User: How does a small protein grip a surface that mixes greasy side chains with charges and exposed backbone? The target is an AMMECR1 domain-containing protein from the FCB group of bacteria.

Target: MILDHHVKQELLRTVRSYLSYKLGISDTKPVLSENPLYNQKTGIFVTLHKNQDLRGCIGHIIGHLPLKEALFEMAEAAAFSDPRFPPLSRNELQDISIEISILSELIPVDSIEKIIPGKHGVVLKQGFRQAVFLPQVAPEQGWDRDEMLSHLSMKAGLNPRAYLDKNTEFFVFTADVFSEEDDHE

Starting minibinder: MKKKVHVFNAIRKDPKGGLYFIPAQHGKDFKAYSKEAIKRIEKFIEDHKDDLEQAFLKEVEID

Predicted structure:
């Protein structure tokens, strides 16, 4: 999926308007414009930051809903149903910045050398255990590939070196990541 | 130098399409959660136990 600037701005504005509606600040539930791209089923994450700190982040890596439905569900979930945080309050909204990540399809890779931190999101799978990092995670943490994969192993509930095991599988994806803090244009 | 932090991971089975819902996987999941957050996470896991493919809250040590 290729998103131009005014599509990205519409998606961001729609999430903000929806949160205003859910919080009772606005009486108007937003509606997306008619765009065939919004019927596509892709992975999507909505991330909320409050003053540079994570405030909520929920999404799908494999999309089963059209973007026009998934956008609202992930926005609501990130704001009110992320158990790491209390539900978003009305007073917090002015301090929130919104980020949206639209994912490519997952591609299996046969070696960790094909994983490029900052470019790739990564899914690690070993048996019934799995975990994912979005592409922005490693750069935000200052991790090189080994540090990222060690943390991803722990995120899957495995020991830190599980990413070196022969039976560990990896999938990569890219994401178009855009936020309200990005410049217009 | 070592810190005790928590790692949270949850993957939901979507009964309608067989797809998974994964809470966002940011590196900031490696943190010392408050008692209140731990309670919310534990309640979330209990409330969704029939549709969670994987879920845990685990304490780990990191530098």
């Amino acid at each position: 999926m290729i998103l131009d600037h005014h599509v990205k701005q519409e998606l961001l504005r729609t999430v903000r308007s929806y949160l205003s509606y859910k919080l009772g600040i606005s009486d108007t539930k937003p509606v997306l414009s008619e765009n065939p791209l919004y019927n596509q089923k892709t992975g999507i994450f909505v991330t909320l930051h409050k003053n540079q700190d994570l405030r909520g982040c929920i999404g799908h890596i494999i999309g089963h809903l059209p973007l026009k439905e998934a956008l609202f569900e992930m926005a609501e979930a990130a704001a009110f149903s992320d158990p790491r945080f209390p539900p978003l309050s009305r007073n917090e909204l002015q301090d929130i910045s919104i980020e949206i990540s639209i994912l490519s399809e997952l591609i299996p890779v046969d070696s960790i050398e094909k994983i490029i931190p900052g470019k790739h999101g990564v899914v690690l799978k070993q048996g019934f255990r799995q975990a994912v990092f979005l592409p922005q995670v490693a750069p935000e943490q200052g991790w090189d590939r080994d540090e990222m994969l060690s943390h991803l192993s722990m995120k899957a509930g495995l020991n830190p070196r599980a990413y070196l095991d022969k039976n560990t599988e990896f999938f990569v994806f890219t994401a178009d990541v855009f936020s309200e803090e990005d410049d217009h244009e | 130098m070592k810190k005790k932090v928590h790692v949270f991971n949850a993957i939901r089975k979507d009964p309608k399409g067989g797809l998974y819902f994964i809470p966002a996987q940011h590196g900031k999941d490696f943190k010392a959660y408050s008692k209140e957050a731990i309670k919310r996470i534990e309640k979330f896991i209990e409330d969704h136990k029939d549709d969670l493919e994987q879920a845990f809250l685990k304490e780990v040590e990191i530098d």

Model: It has to cover the nonpolar patches while giving partners to the polar groups it buries. All structures and binding outcomes here are computer predictions, not measurements. Each mutant is compared with the reference, the best design so far.

User: Should I expect the binder mutations L19Q+Q25E to boost binding?

Model: No, expect little change. Binder Q25 hydrogen-bonds to target K155, whereas E25 rests against target L54. On the second strand, Q19 only grazes the target. That hydrogen bond seems dispensable, and the starting design remains the reference.

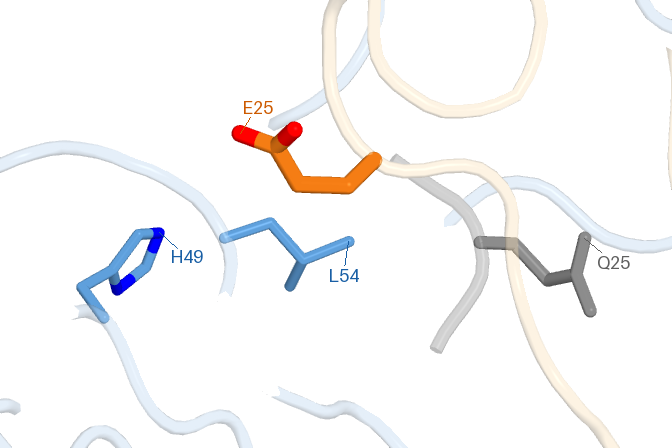
Q25E near target H49 and L54, with the old side chain gray, the new one orange and target residues blue. Here and below, any dashes link polar atoms that lie close in one sampled model; the discussion ignores those that don't recur across predictions.

User: How would you describe the impact of I11L+P23F?

Model: Negligible, most likely. Binder L11 meets target Q130 as isoleucine does. In the loop, F23 reaches target I58, D82 and P83, where proline makes little contact, but the extra coverage brings no evident benefit.

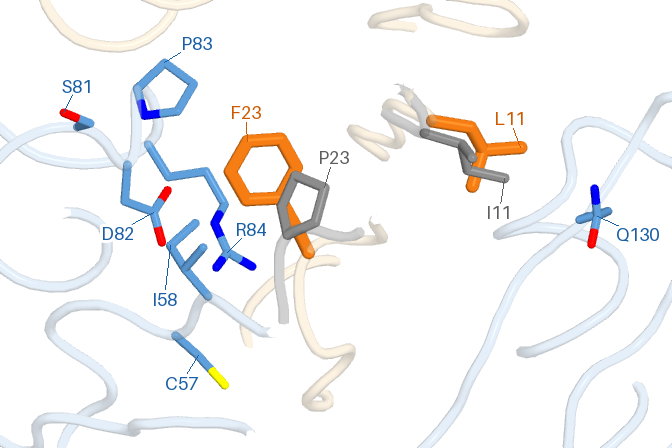
I11L+P23F with target I58, D82, P83 and Q130.

User: Does N9Y+Y20A improve affinity?

Model: No, predicted affinity drops. Binder N9, on the first strand, hydrogen-bonds to the backbone of target Q130 and K155; tyrosine lies against them without those bonds. Position 20 has little contact either way. Losing the amide is a plausible cause, though neither mutation is tested alone.

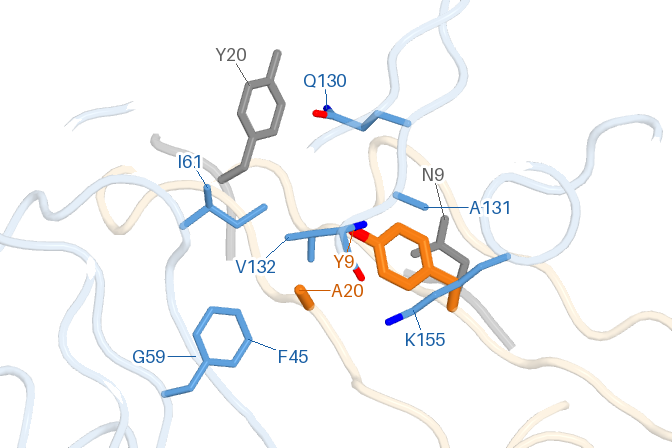
N9Y+Y20A with target Q130, A131 and K155.

User: Will F21A+K28Y strengthen binding?

Model: No, expect about the same. Binder Y28 keeps the loop's contact with target L54, adding a bond to its backbone and contact with target D53. Binder F21 only skims the surface, so alanine presumably removes little.

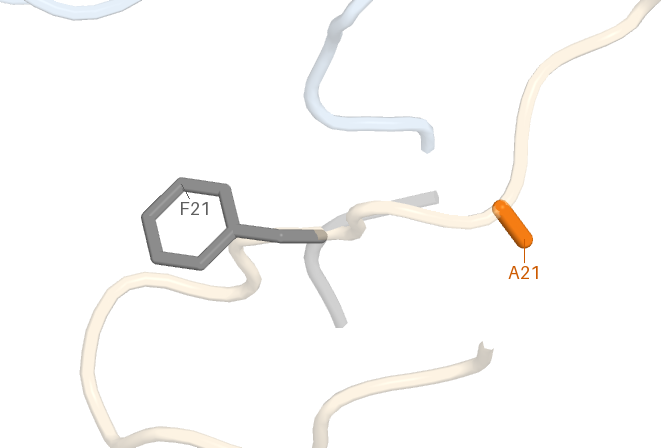
F21A, with no target residue near enough to be drawn.

User: What is the effect of F30T+Q54W?

Model: Probably negligible. Threonine gives up the contacts of binder F30 with target F133, H151, M154 and K155. On the third strand, W54 spreads over target R129, Q130 and A156 and bonds to the backbone of F128. Gain and loss may cancel.

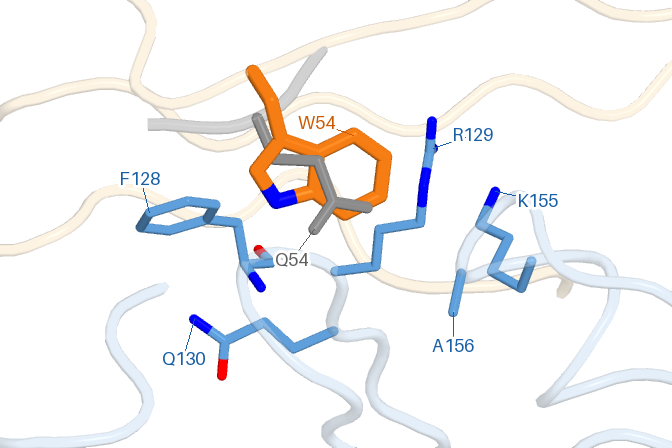
Q54W with target F128, R129, Q130 and A156.

User: Is affinity any better with V7T+L19K?

Model: No, predicted affinity is steady. Binder V7 leans on target K155, which the more polar threonine only brushes, and K19 stays peripheral. Neither position looks decisive.

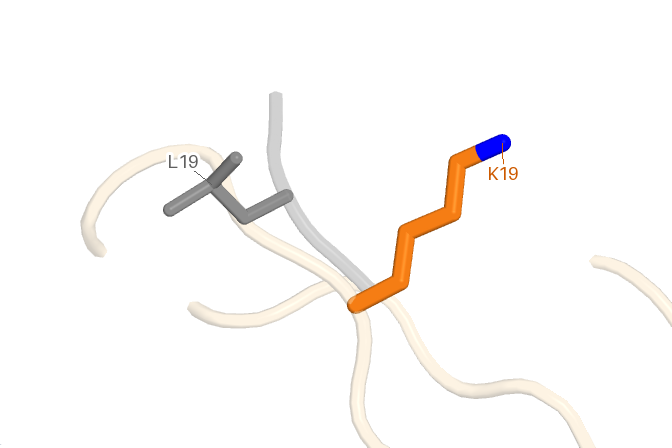
L19K, with no target residue within drawing range.

User: Should I expect a boost from D29N+R40M?

Model: No, expect a decline. Neutral N29 loses the binder's salt bridges to target R84 and K155. In the helix, binder R40 hydrogen-bonds to the backbone of target P83, R84 and F85. Methionine still touches target F85 and P86 but has no side-chain donor. Either loss could matter.

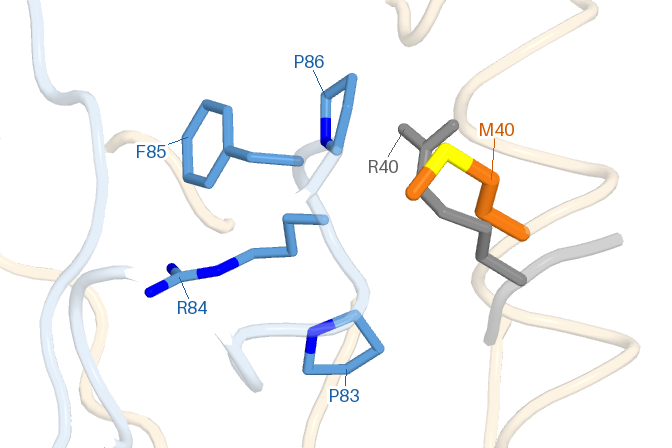
R40M beside target P83, R84, F85 and P86.

User: How would you describe the impact of D14E+D29N?

Model: Negligible, most likely. The longer E14 loses the binder's hydrogen bond to target H64. Binder N29 again lacks the salt bridges, though its backbone bonds to target Q141. Since D29N is tolerated here, R40M is the likelier cause of the previous decline.

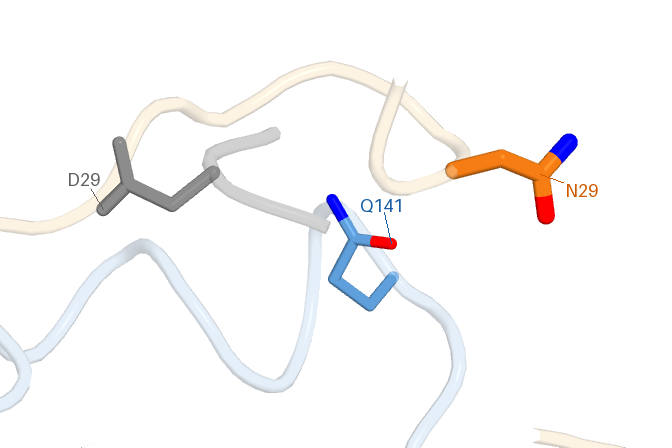
D29N with target Q141.

User: Does Q25S+G27P improve affinity?

Model: No, modelled affinity holds level. The short S25 drops the binder's bond to target K155, and P27, like glycine, only grazes target Q141. This loop apparently tolerates a more rigid residue.

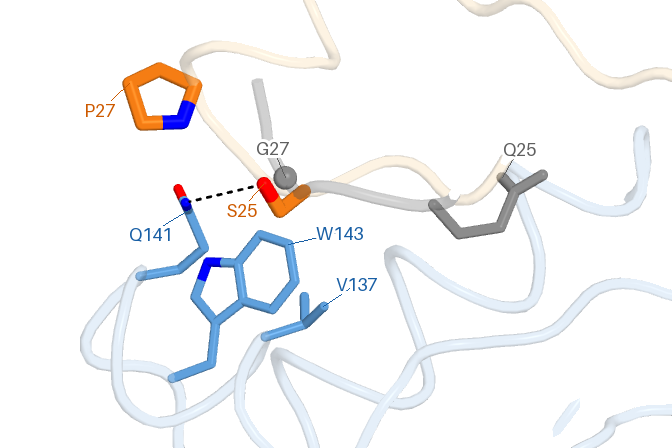
Q25S+G27P near target V137, Q141 and W143.

User: Can I expect stronger binding from I22Y+P23Y?

Model: Yes, a boost is likely. Both tyrosines sit where the binder's second strand becomes a loop, Y22 brushing target C57 and I58, and Y23 brushing C57 and K155. Such light contacts do not explain the gain. This mutant becomes the reference.

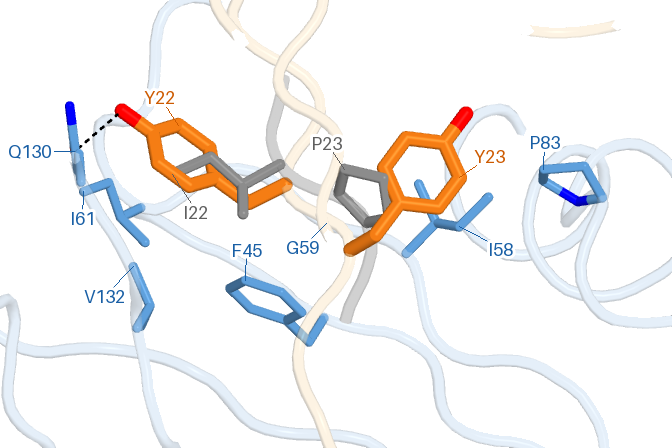
I22Y+P23Y with target F45, I58, P83 and V132.

User: What impact does F8Y+R40K have?

Model: Strongly negative, most likely. Binder F8 lies against target P83 and R84, its backbone bonded to target K155; tyrosine keeps only the R84 contact. Binder K40 bonds only to the backbone of target F85, perhaps because an amine cannot span the loop as arginine's broad guanidinium does. Either mutation could be responsible.

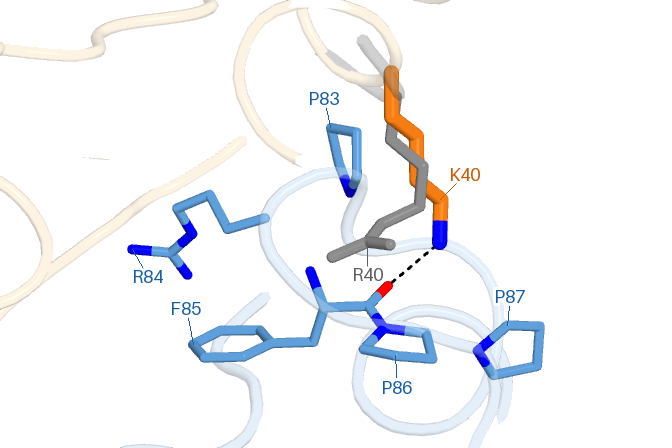
R40K beside the target loop from P83 to P87.

User: Does F21W+Y23G raise affinity?

Model: Yes, predicted affinity improves. Where phenylalanine only skims, binder W21 nestles against target F45, I61, Q130, A131 and V132 and pairs its backbone with target G59. Binder G23 gains a backbone bond to target K155. The larger ring plausibly fills a mostly nonpolar patch while glycine lets the chain settle, but their shares cannot be separated. Both carry forward, with Y22, into the new reference.

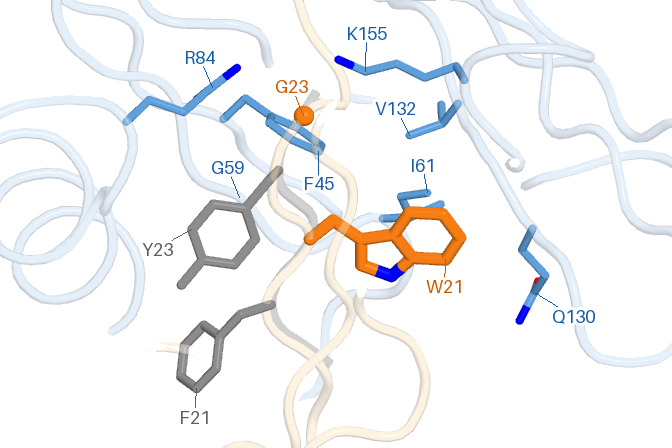
F21W+Y23G with target F45, G59, I61, V132 and K155.

User: Should I expect F8E+A37V to boost binding?

Model: No, expect a steep decline. Binder E8 forms salt bridges with target R84 and K155 but leaves target P83, while binder D29 loses its bridge to K155. In the helix, V37 presses against target R84. The new charge pairs may not repay the loss of the ring, though valine could also contribute.

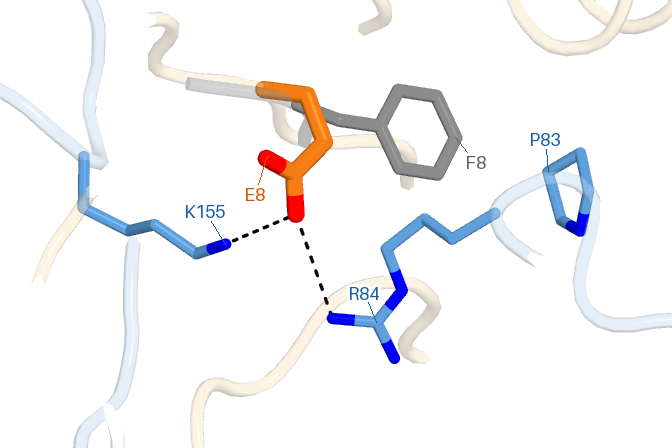
F8E with target P83, R84 and K155.

User: How would you describe the impact of F8A+L19Y?

Model: Very negative, most likely. Binder A8 abandons target P83, R84 and K155 and touches F45 instead, suggesting a shifted pose. Binder Y19 finds no lasting contact. Every mutant replacing F8 fares far worse in prediction, which implicates phenylalanine, although each carries a second mutation.

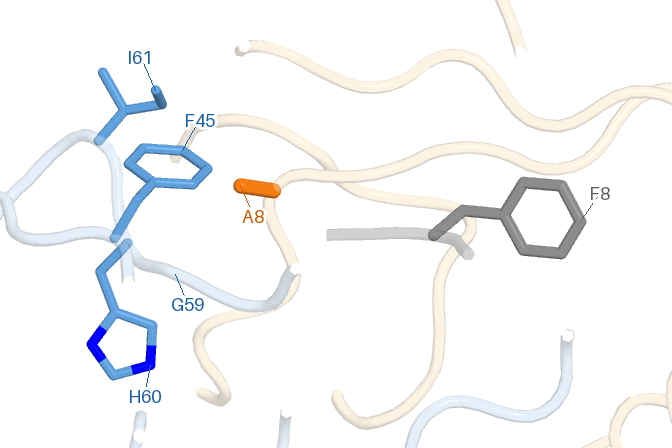
F8A with target F45, G59, H60 and I61.

User: Does A24P+Q25S improve affinity?

Model: No, computed affinity is steady. Proline has no backbone NH, and binder P24 loses alanine's bond to target L134 while adding contact with target C57, V132 and F133. Binder S25 trades target L54 for T47. These exchanges may balance.

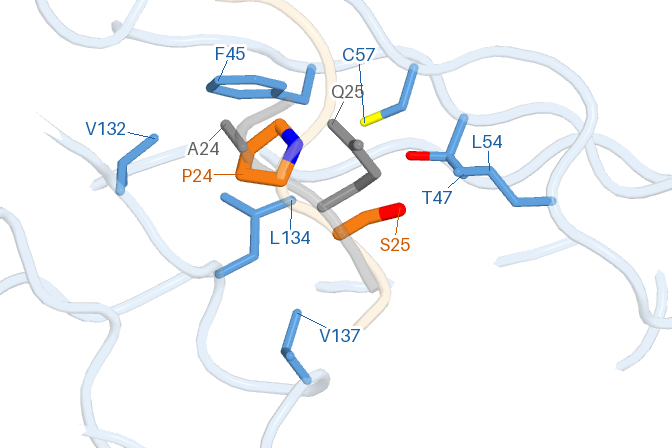
A24P+Q25S with target F45, T47, C57, V132 and L134.

User: Will K28E+A37P boost binding?

Model: No, expect no real change. Binder E28 loses lysine's bond to the backbone of target Q52 but keeps target L54 and reaches F85. Binder P37, like alanine, only grazes target P83 and R84. Charge at 28 seems to matter little.

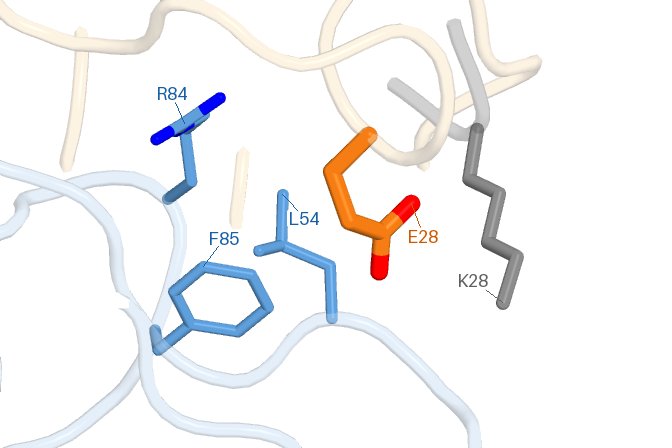
K28E with target L54, R84 and F85.

User: Which design comes out best, and what does this target want?

Model: The best carries F21W+I22Y+P23G relative to the start. It is predicted to bind far better, with a confidently modelled interface.

Final design: MKKKVHVFNAIRKDPKGGLYWYGAQHGKDFKAYSKEAIKRIEKFIEDHKDDLEQAFLKEVEID

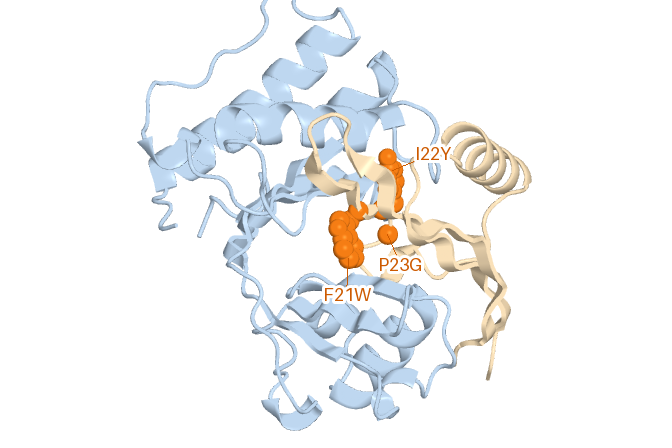
The final complex, with the target pale blue, the binder pale orange and side chains that differ from the start as orange spheres.

The predictions favor phenylalanine at binder position 8, against target P83 and R84, and arginine at 40, bonding to that loop's backbone. They favor asparagine at 9 for the backbone of target Q130 and K155. On the second strand they favor W21 over target F45, I61 and V132, then Y22, which now lies against target I58 and P83, and a flexible G23. Binder F30 covers target F133 and M154, though it can be traded away alongside Q54W, and positions 25 and 28 accept varied side chains.

Because the mutations come in pairs, these assignments are inferences. They argue against replacing F8, even to gain salt bridges, and against giving up the backbone-binding side chains of N9 and R40.